Mutating a nanobody against an AP2-like DNA-binding domain

The target is an AP2-like DNA-binding integrase domain-containing protein from Roseibacillus ishigakijimensis.

Target sequence, possibly a single domain of the protein: MKSKPNLTRFTYETAAFEGWRLCISRGGKTFTKYYSDKQFGGPRQSLAAAESKLAALKDLLENSRKMNGKLTQTTIRKAEKLLKEG

Starting nanobody, numbered sequentially along the chain: QVQLVESGGGLVQAGGSLTLSCVASGRTFSDYSFGWFRQAPGKEREFVAAISRSGGRTNYADSVKGRFTISRDDAKNTVYLQMNSLKPEETAVYYCAAVDVDVWGGSEDYYDYWGQGTQVTVSS

Predicted complex (target, then binder):
């Protein structure tokens, strides 16, 4: 399985982790979450979880108001809470 | 929030040697895996070498195996690339890269933090 925008694939061949990393930056802030294959029941399941969260996070960040090119604290708090859910 | 600064680049004759250094600051050095990449004019950036968080695993591009050695000195917060038997085609800007996952793979996508690069020029 290959990495795609905002979703990096790791395997035990060259890492001590097998799963996906979600990583997205907006307004000077970076949001990161790891999705383990073991935790989610396989590489397709961990990918599906990461893709679902990425889509939700993009929607939140793209619809948020920015101040001076930066995210508001309210938006950052909402994004961080969204990442914790699921 | 880790900052990386490369140094040690310069002009060297073919067959010569250089040691590159990458000093990391801003976060705990031992949490990071590191890689060296290079980009020659008009080419895509390519993998050179990688070292895991513990230093127990390394990986090298086939073109540099046996001539280049990556190492880390956690006491000095520094990653090294020893380059021996340099060839003119190894003229490039060399970049240090880091990530807080234990990796030794050569994909650029693994690495979140990048230095500014240091120029290495190998003359015939």
């Amino acid at each position: 399985m290959k990495s795609k925008p905002n979703l990096t694939r790791f395997t035990y061949e060259t890492a001590a982790f097998e799963g996906w990393r979600l990583c997205i930056s907006r307004g000077g802030k970076t949001f990161t979450k790891y999705y383990s294959d073991k935790q989610f029941g396989g590489p397709r399941q961990s990918l599906a979880a990461a893709e679902s969260k990425l889509a939700a996070l993009k929607d939140l960040l793209e619809n948020s108001r920015k101040m001076n090119g930066k995210l508001t604290q309210t938006t950052i708090r909402k994004a961080e809470k969204l990442l914790k859910e699921g | 929030q880790v900052q990386l600064v490369e140094s040690g680049g310069g002009l060297v004759q073919a067959g010569g040697s250089l040691t590159l250094s990458c000093v990391a600051s801003g976060r705990t050095f031992s949490d990071y895996s590191f890689g060296w990449f290079r980009q020659a004019p008009g080419k895509e950036r390519e993998f050179v070498a990688a070292i895991s968080r513990s230093g127990g695993r390394t990986n090298y591009a086939d073109s540099v195996k046996g001539r280049f050695t990556i190492s880390r000195d956690d006491a000095k917060n520094t990653v090294y690339l020893q380059m021996n038997s340099l060839k003119p085609e190894e003229t490039a800007v060399y970049y240090c890269a880091a990530v807080d996952v234990d990796v030794w793979g050569g994909s650029e996508d693994y690495y979140d933090y990048w230095g500014q690069g240091t120029q290495v020029t190998v003359s015939s």

All structures and outcomes here are computed predictions, not laboratory measurements.

The first mutant combines D102P, V103W and G105P in the nanobody's CDR3 loop, and is predicted to impair binding severely. In the parent, here the starting design, Asp102 and Gly105 make backbone hydrogen bonds to the target's Ala16 and Thr14, while Val103 rests against its Phe10 and Ala15. The mutant has no reliable pose. Proline lacks a backbone NH and restricts loop shape, so it may disrupt this pairing, though the bulky tryptophan could also be responsible.

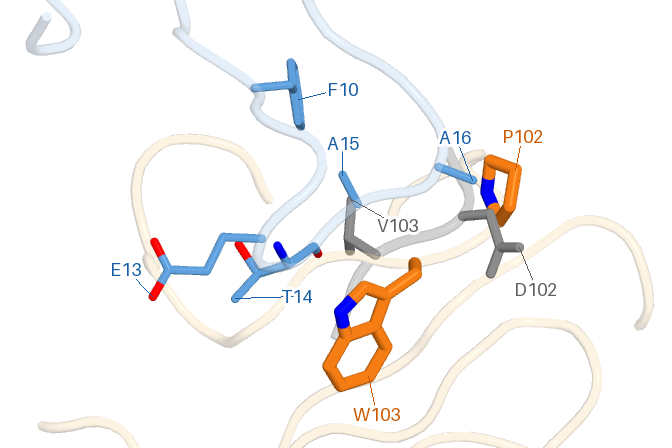
V103W and D102P overlaid on the parent's pose near target Phe10, Thr14, Ala15 and Ala16, with old side chains gray, new ones orange and target residues blue. In every panel, a dashed line is a polar contact in that particular model; a bond that most other predictions lack is treated as absent in the text.

With V101L, V103I and Y110F, also in CDR3, predicted affinity rises. Leu101 keeps valine's contacts with the target's Phe10 and Tyr34 and reaches its Phe17 too, while Ile103 keeps the same partners. Phe110 loses the hydrogen bond to target Thr14 but adds packing against Thr8, and the binder's Asp109 gains a hydrogen bond to target Ser3. Slightly larger hydrophobic side chains plausibly cover this aromatic patch better. This mutant becomes the parent.

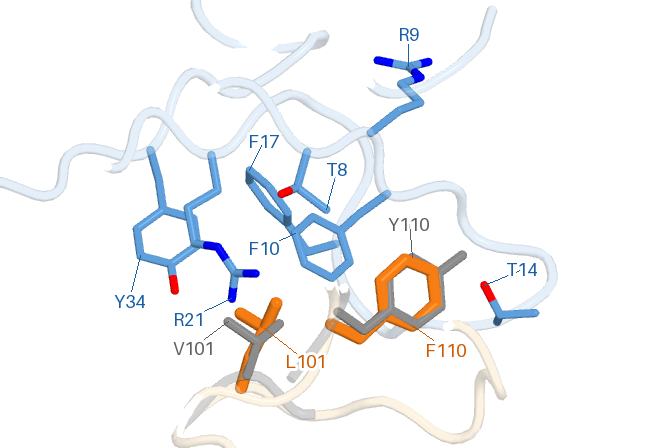
Y110F and V101L beside target Thr8, Phe10, Thr14, Phe17 and Tyr34.

The mutant carrying D109Q, F110Y and D112Y, toward the end of CDR3, ranks higher. Gln109 exchanges the bond to target Ser3 for hydrogen bonds to Thr8 and the Lys4 backbone. Tyr112 gives up a salt bridge with target Arg21, instead packing against Arg21 and Cys23 and hydrogen bonding to Arg21 and Thr32. Tyr110 keeps phenylalanine's contacts. The salt bridge thus appears dispensable, and all three mutations are carried forward.

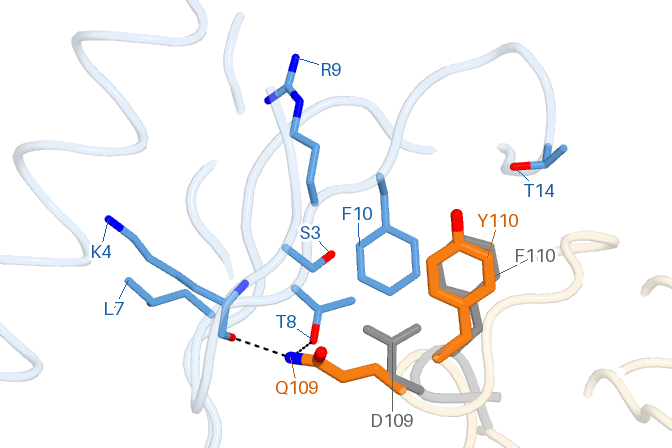
F110Y and D109Q near target Ser3, Lys4, Thr8 and Phe10.

Together, L101F, W104Y and Q109E are predicted to be very harmful. The parent's Trp104, in mid-CDR3, lies along the target loop from Glu13 to Ala16 and hydrogen bonds to the Glu13 backbone. Tyrosine may not reproduce that fit, and phenylalanine may crowd the site of the binder's Leu101. No dependable pose emerges to test either idea.

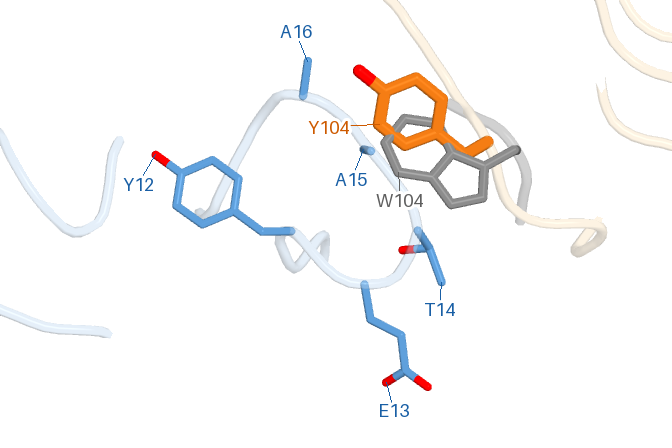
W104Y beside the target loop from Tyr12 to Ala16.

L101M, W104D and Q109V give what is expected to be a much weaker binder. The pose shifts, and Met101 touches the target's Phe17 and Tyr34 but no longer Phe10. Of tryptophan's partners, Asp104 retains only target Ala16, and Val109 loses glutamine's hydrogen bonds. A small, charged side chain is probably a poor substitute for a broad ring, although the losses are spread over all three sites.

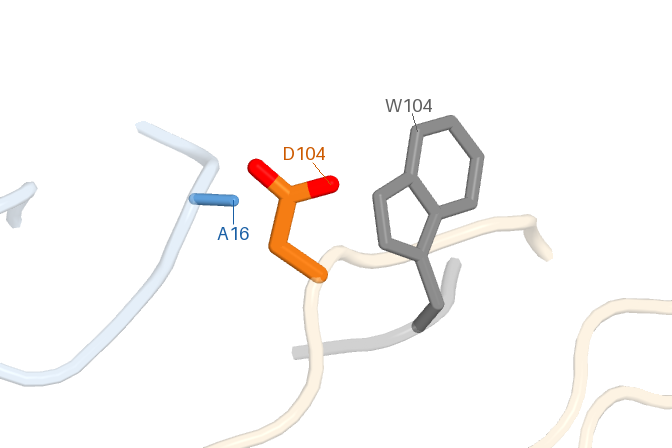
W104D near target Ala16, with the parent overlaid on the new pose.

The pair G105S and Q109R lowers predicted affinity. Arg109 keeps glutamine's contacts and reaches the target's Ser3 and Leu7 as well. Ser105 still hydrogen bonds to target Thr14, but glycine's backbone-to-backbone link is gone, and the binder's Tyr112 lets go of target Arg21. The backbone pairing may matter more than the added contacts, or arginine may be unwelcome beside a target rich in positive charge.

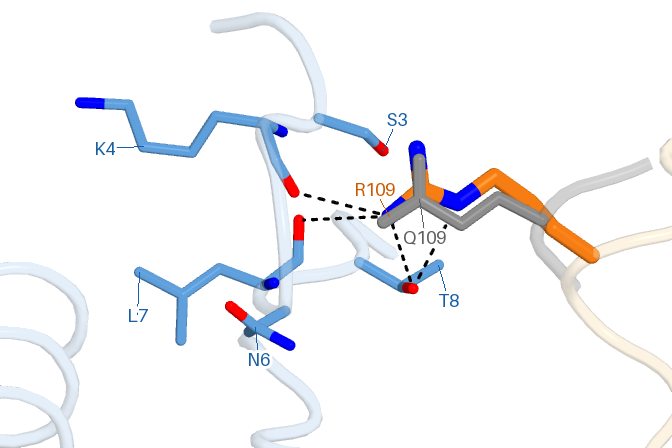
Q109R near target Ser3, Lys4, Leu7 and Thr8.

A mutant with L101R, Q109D and Y112D ranks far lower and cannot be placed on the target with confidence. Both aspartates were present in the starting design, which did have a defined pose. Suspicion therefore falls on Arg101, which puts a charge where leucine packs against the target's Phe10 and Tyr34.

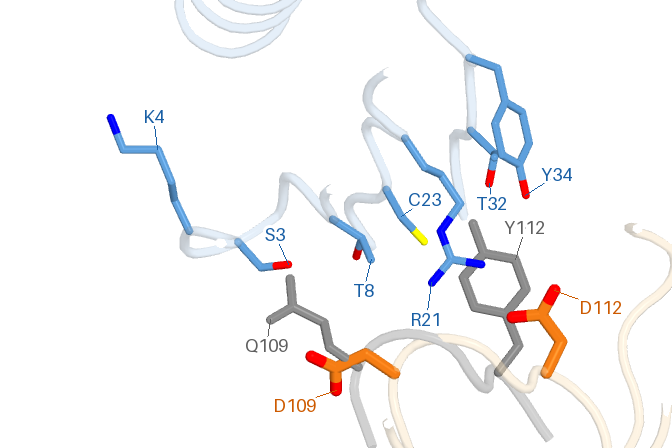
Q109D and Y112D near target Lys4, Thr8, Arg21, Cys23 and Thr32.

D102E with G105P is predicted to impair binding greatly, again leaving no trustworthy pose. Glutamate is a modest change and could in principle keep the backbone bond to target Ala16. Proline is the likelier cause, since it cannot take many of the conformations open to the glycine that pairs with target Thr14.

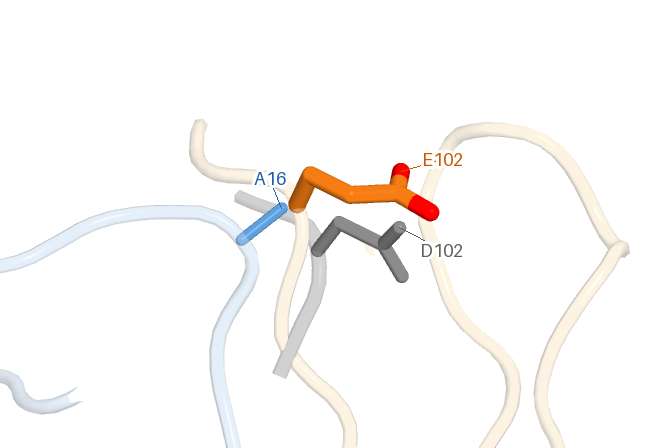
D102E next to target Ala16.

Combining N59K in CDR2 with V99I and Y110F in CDR3 is predicted to be harmful. Lys59 loses asparagine's faint contact with target Thr14, and Ile99 only brushes the target's Arg21 and Tyr34. Phe110 keeps tyrosine's contacts and adds packing on target Thr14. These small differences do not explain the decline.

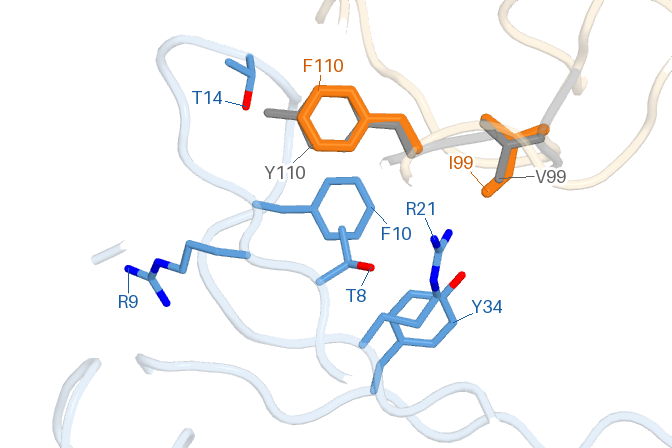
Y110F and V99I near target Thr8, Phe10, Thr14, Arg21 and Tyr34.

Predicted affinity falls steeply with L101I, I103Y and Q109L, and the model settles on no clear pose. In the parent, Leu101 and Ile103 both pack against target Phe10, where altered branching or a large ring might fit badly. Leu109 also cannot make glutamine's side-chain hydrogen bonds. Any of these could contribute.

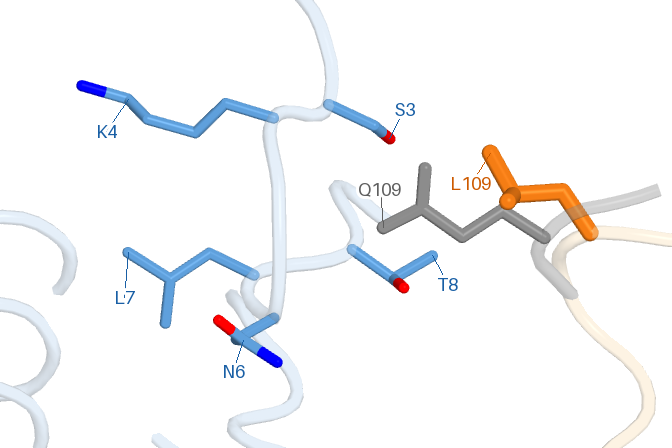
Q109L near target Ser3, Lys4, Leu7 and Thr8.

D102W, Y110K and Y112W yield a mutant that ranks much lower, with its placement uncertain. Lysine replaces a ring that packs on the target's Thr8 and Phe10 and brings positive charge close to its Arg21. The tryptophans add bulk beside target Ala16 and Cys23, so both repulsion and crowding are plausible.

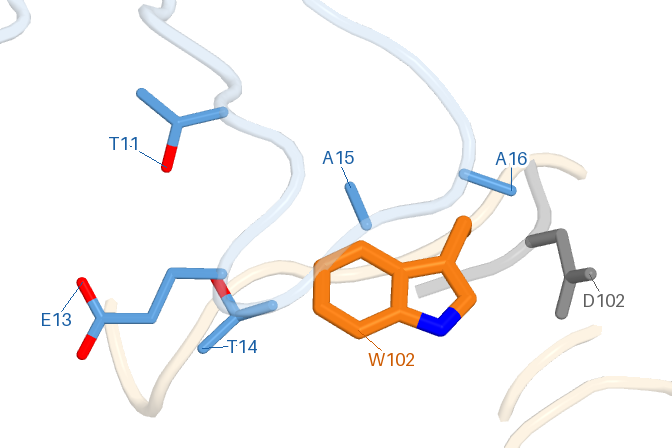
D102W overlaid on the parent's pose near target Glu13, Thr14, Ala15 and Ala16.

The combination of Y110F and Y112I is predicted to improve binding greatly. Phe110 keeps tyrosine's contacts, and Ile112 still packs against the target's Arg21 and Cys23, without tyrosine's hydrogen bonds. Elsewhere, the binder's Asp100 gains a hydrogen bond to target Tyr34, and its framework Gln1 gains one to the target's Thr30 backbone. There are apparent costs: binder Gln109 leaves target Lys4 and Thr8, and Arg27 in CDR1 approaches the like-charged target Lys29. A more compact residue at 112 may let the nanobody seat better, but neither mutation is tested alone. This mutant is the new parent.

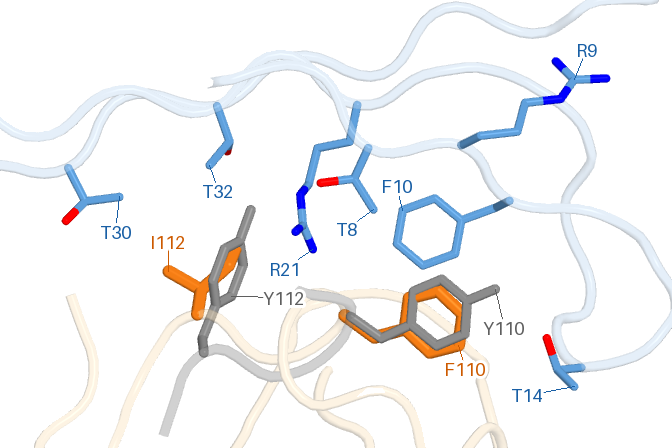
Y110F and Y112I near target Thr8, Phe10, Arg21, Thr30 and Thr32.

Introducing W104I, G105L and F110Y is expected to make a far weaker binder. Ile104 has no lasting contact with the target, and Leu105 leans on target Thr14 without glycine's backbone bond. The binder's Asp102 also loses its backbone bond to target Ala16. Since Tyr110 keeps phenylalanine's contacts, the damage probably comes from unpairing the middle of CDR3 from the target loop.

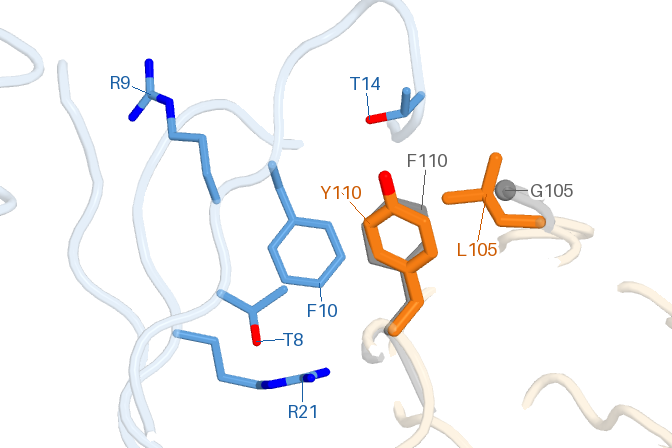
F110Y and G105L near target Thr8, Phe10, Thr14 and Arg21.

L101K, D102Y and F110L send predicted affinity sharply down. Lys101 abandons the target's Phe10, Phe17 and Tyr34, as might be expected of a charged group at an aromatic patch. Tyr102 only grazes target Ala16, with no backbone bond. Leu110 holds on to the target's Phe10 and Arg21 but loses Thr8, which the larger ring reached.

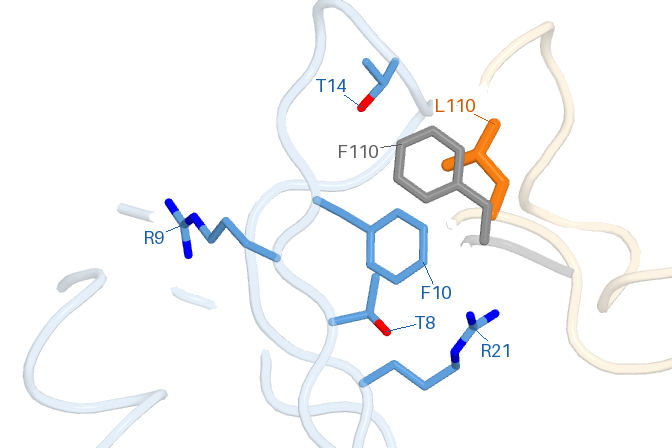
F110L near target Thr8, Phe10 and Arg21.

With W104F, I112L and Y113R, all in CDR3, the mutant ranks lower. Phe104 preserves the packing and the backbone bond to target Thr14 but, lacking tryptophan's ring NH, loses the bond to the target's Glu13 backbone. Leu112 keeps isoleucine's partners, and position 113 hardly meets target Thr30 before or after. The missing Glu13 bond is a plausible cause, though binder Gln1 also loses its bond to target Thr30.

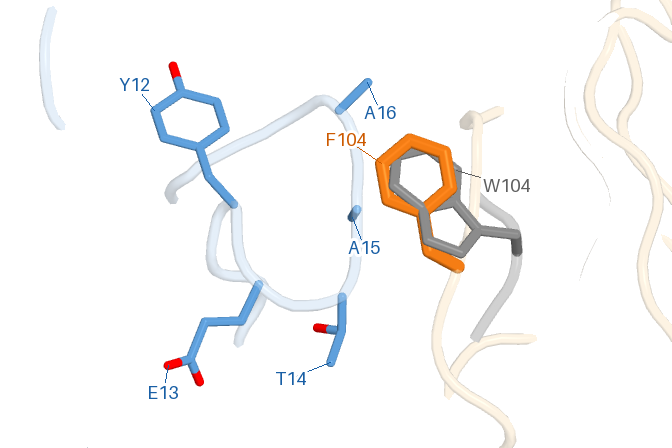
W104F beside target Glu13, Thr14, Ala15 and Ala16.

The pairing of L101G and Y113F is predicted to be strongly harmful, and no convincing pose remains. The parent's Tyr113 is at the very edge of the interface, whereas Leu101 packs against the target's Phe10, Phe17 and Tyr34. Removing that leucine side chain, and making the loop more flexible, is the more likely explanation.

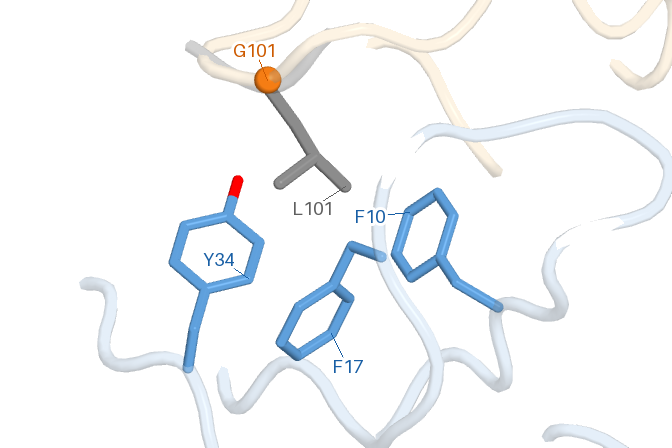
L101G overlaid on the parent's pose near target Phe10, Phe17 and Tyr34.

The best design overall is the parent produced by Y110F and Y112I. It differs from the start by V101L, V103I, D109Q, Y110F and D112I, ranks far higher, and has a confidently predicted interface.

Its sequence: QVQLVESGGGLVQAGGSLTLSCVASGRTFSDYSFGWFRQAPGKEREFVAAISRSGGRTNYADSVKGRFTISRDDAKNTVYLQMNSLKPEETAVYYCAAVDLDIWGGSEQFYIYWGQGTQVTVSS

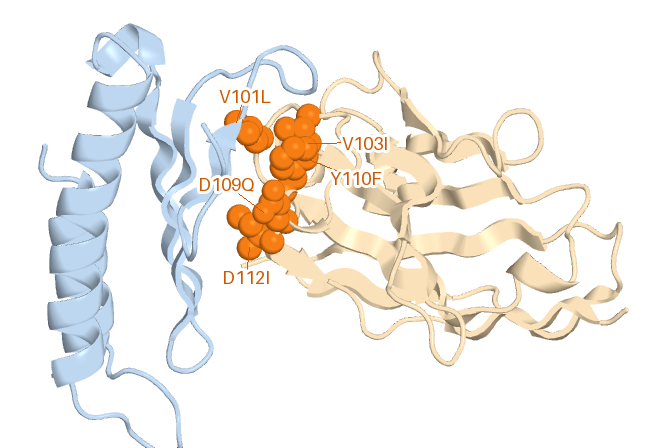
The whole final complex, with the target pale blue, the binder pale orange and side chains that differ from the start shown as orange spheres.

The predictions favor a binder that works mainly through CDR3, covering the target's exposed hydrophobic surface while pairing with its backbone. Around the target's Phe10, they favor medium-sized aliphatic side chains, leucine at 101 and isoleucine at 103, and an aromatic ring at 110, where phenylalanine and tyrosine both appear in improved mutants. Along the target loop from Glu13 to Ala16, they favor keeping the binder's Asp102, Trp104 and Gly105 for their hydrogen bonds and close fit. At target Arg21, the binder's Gln109 and Phe110 supply backbone hydrogen bonds, and a compact hydrophobic residue at 112 appears to serve better than a salt bridge.

The predictions disfavor charge or glycine at binder position 101, proline or large rings at 102, large rings at 103, replacement of Trp104 or Gly105, and non-aromatic residues at 110. Because every mutant changes several positions, these preferences are inferences from combinations rather than isolated effects.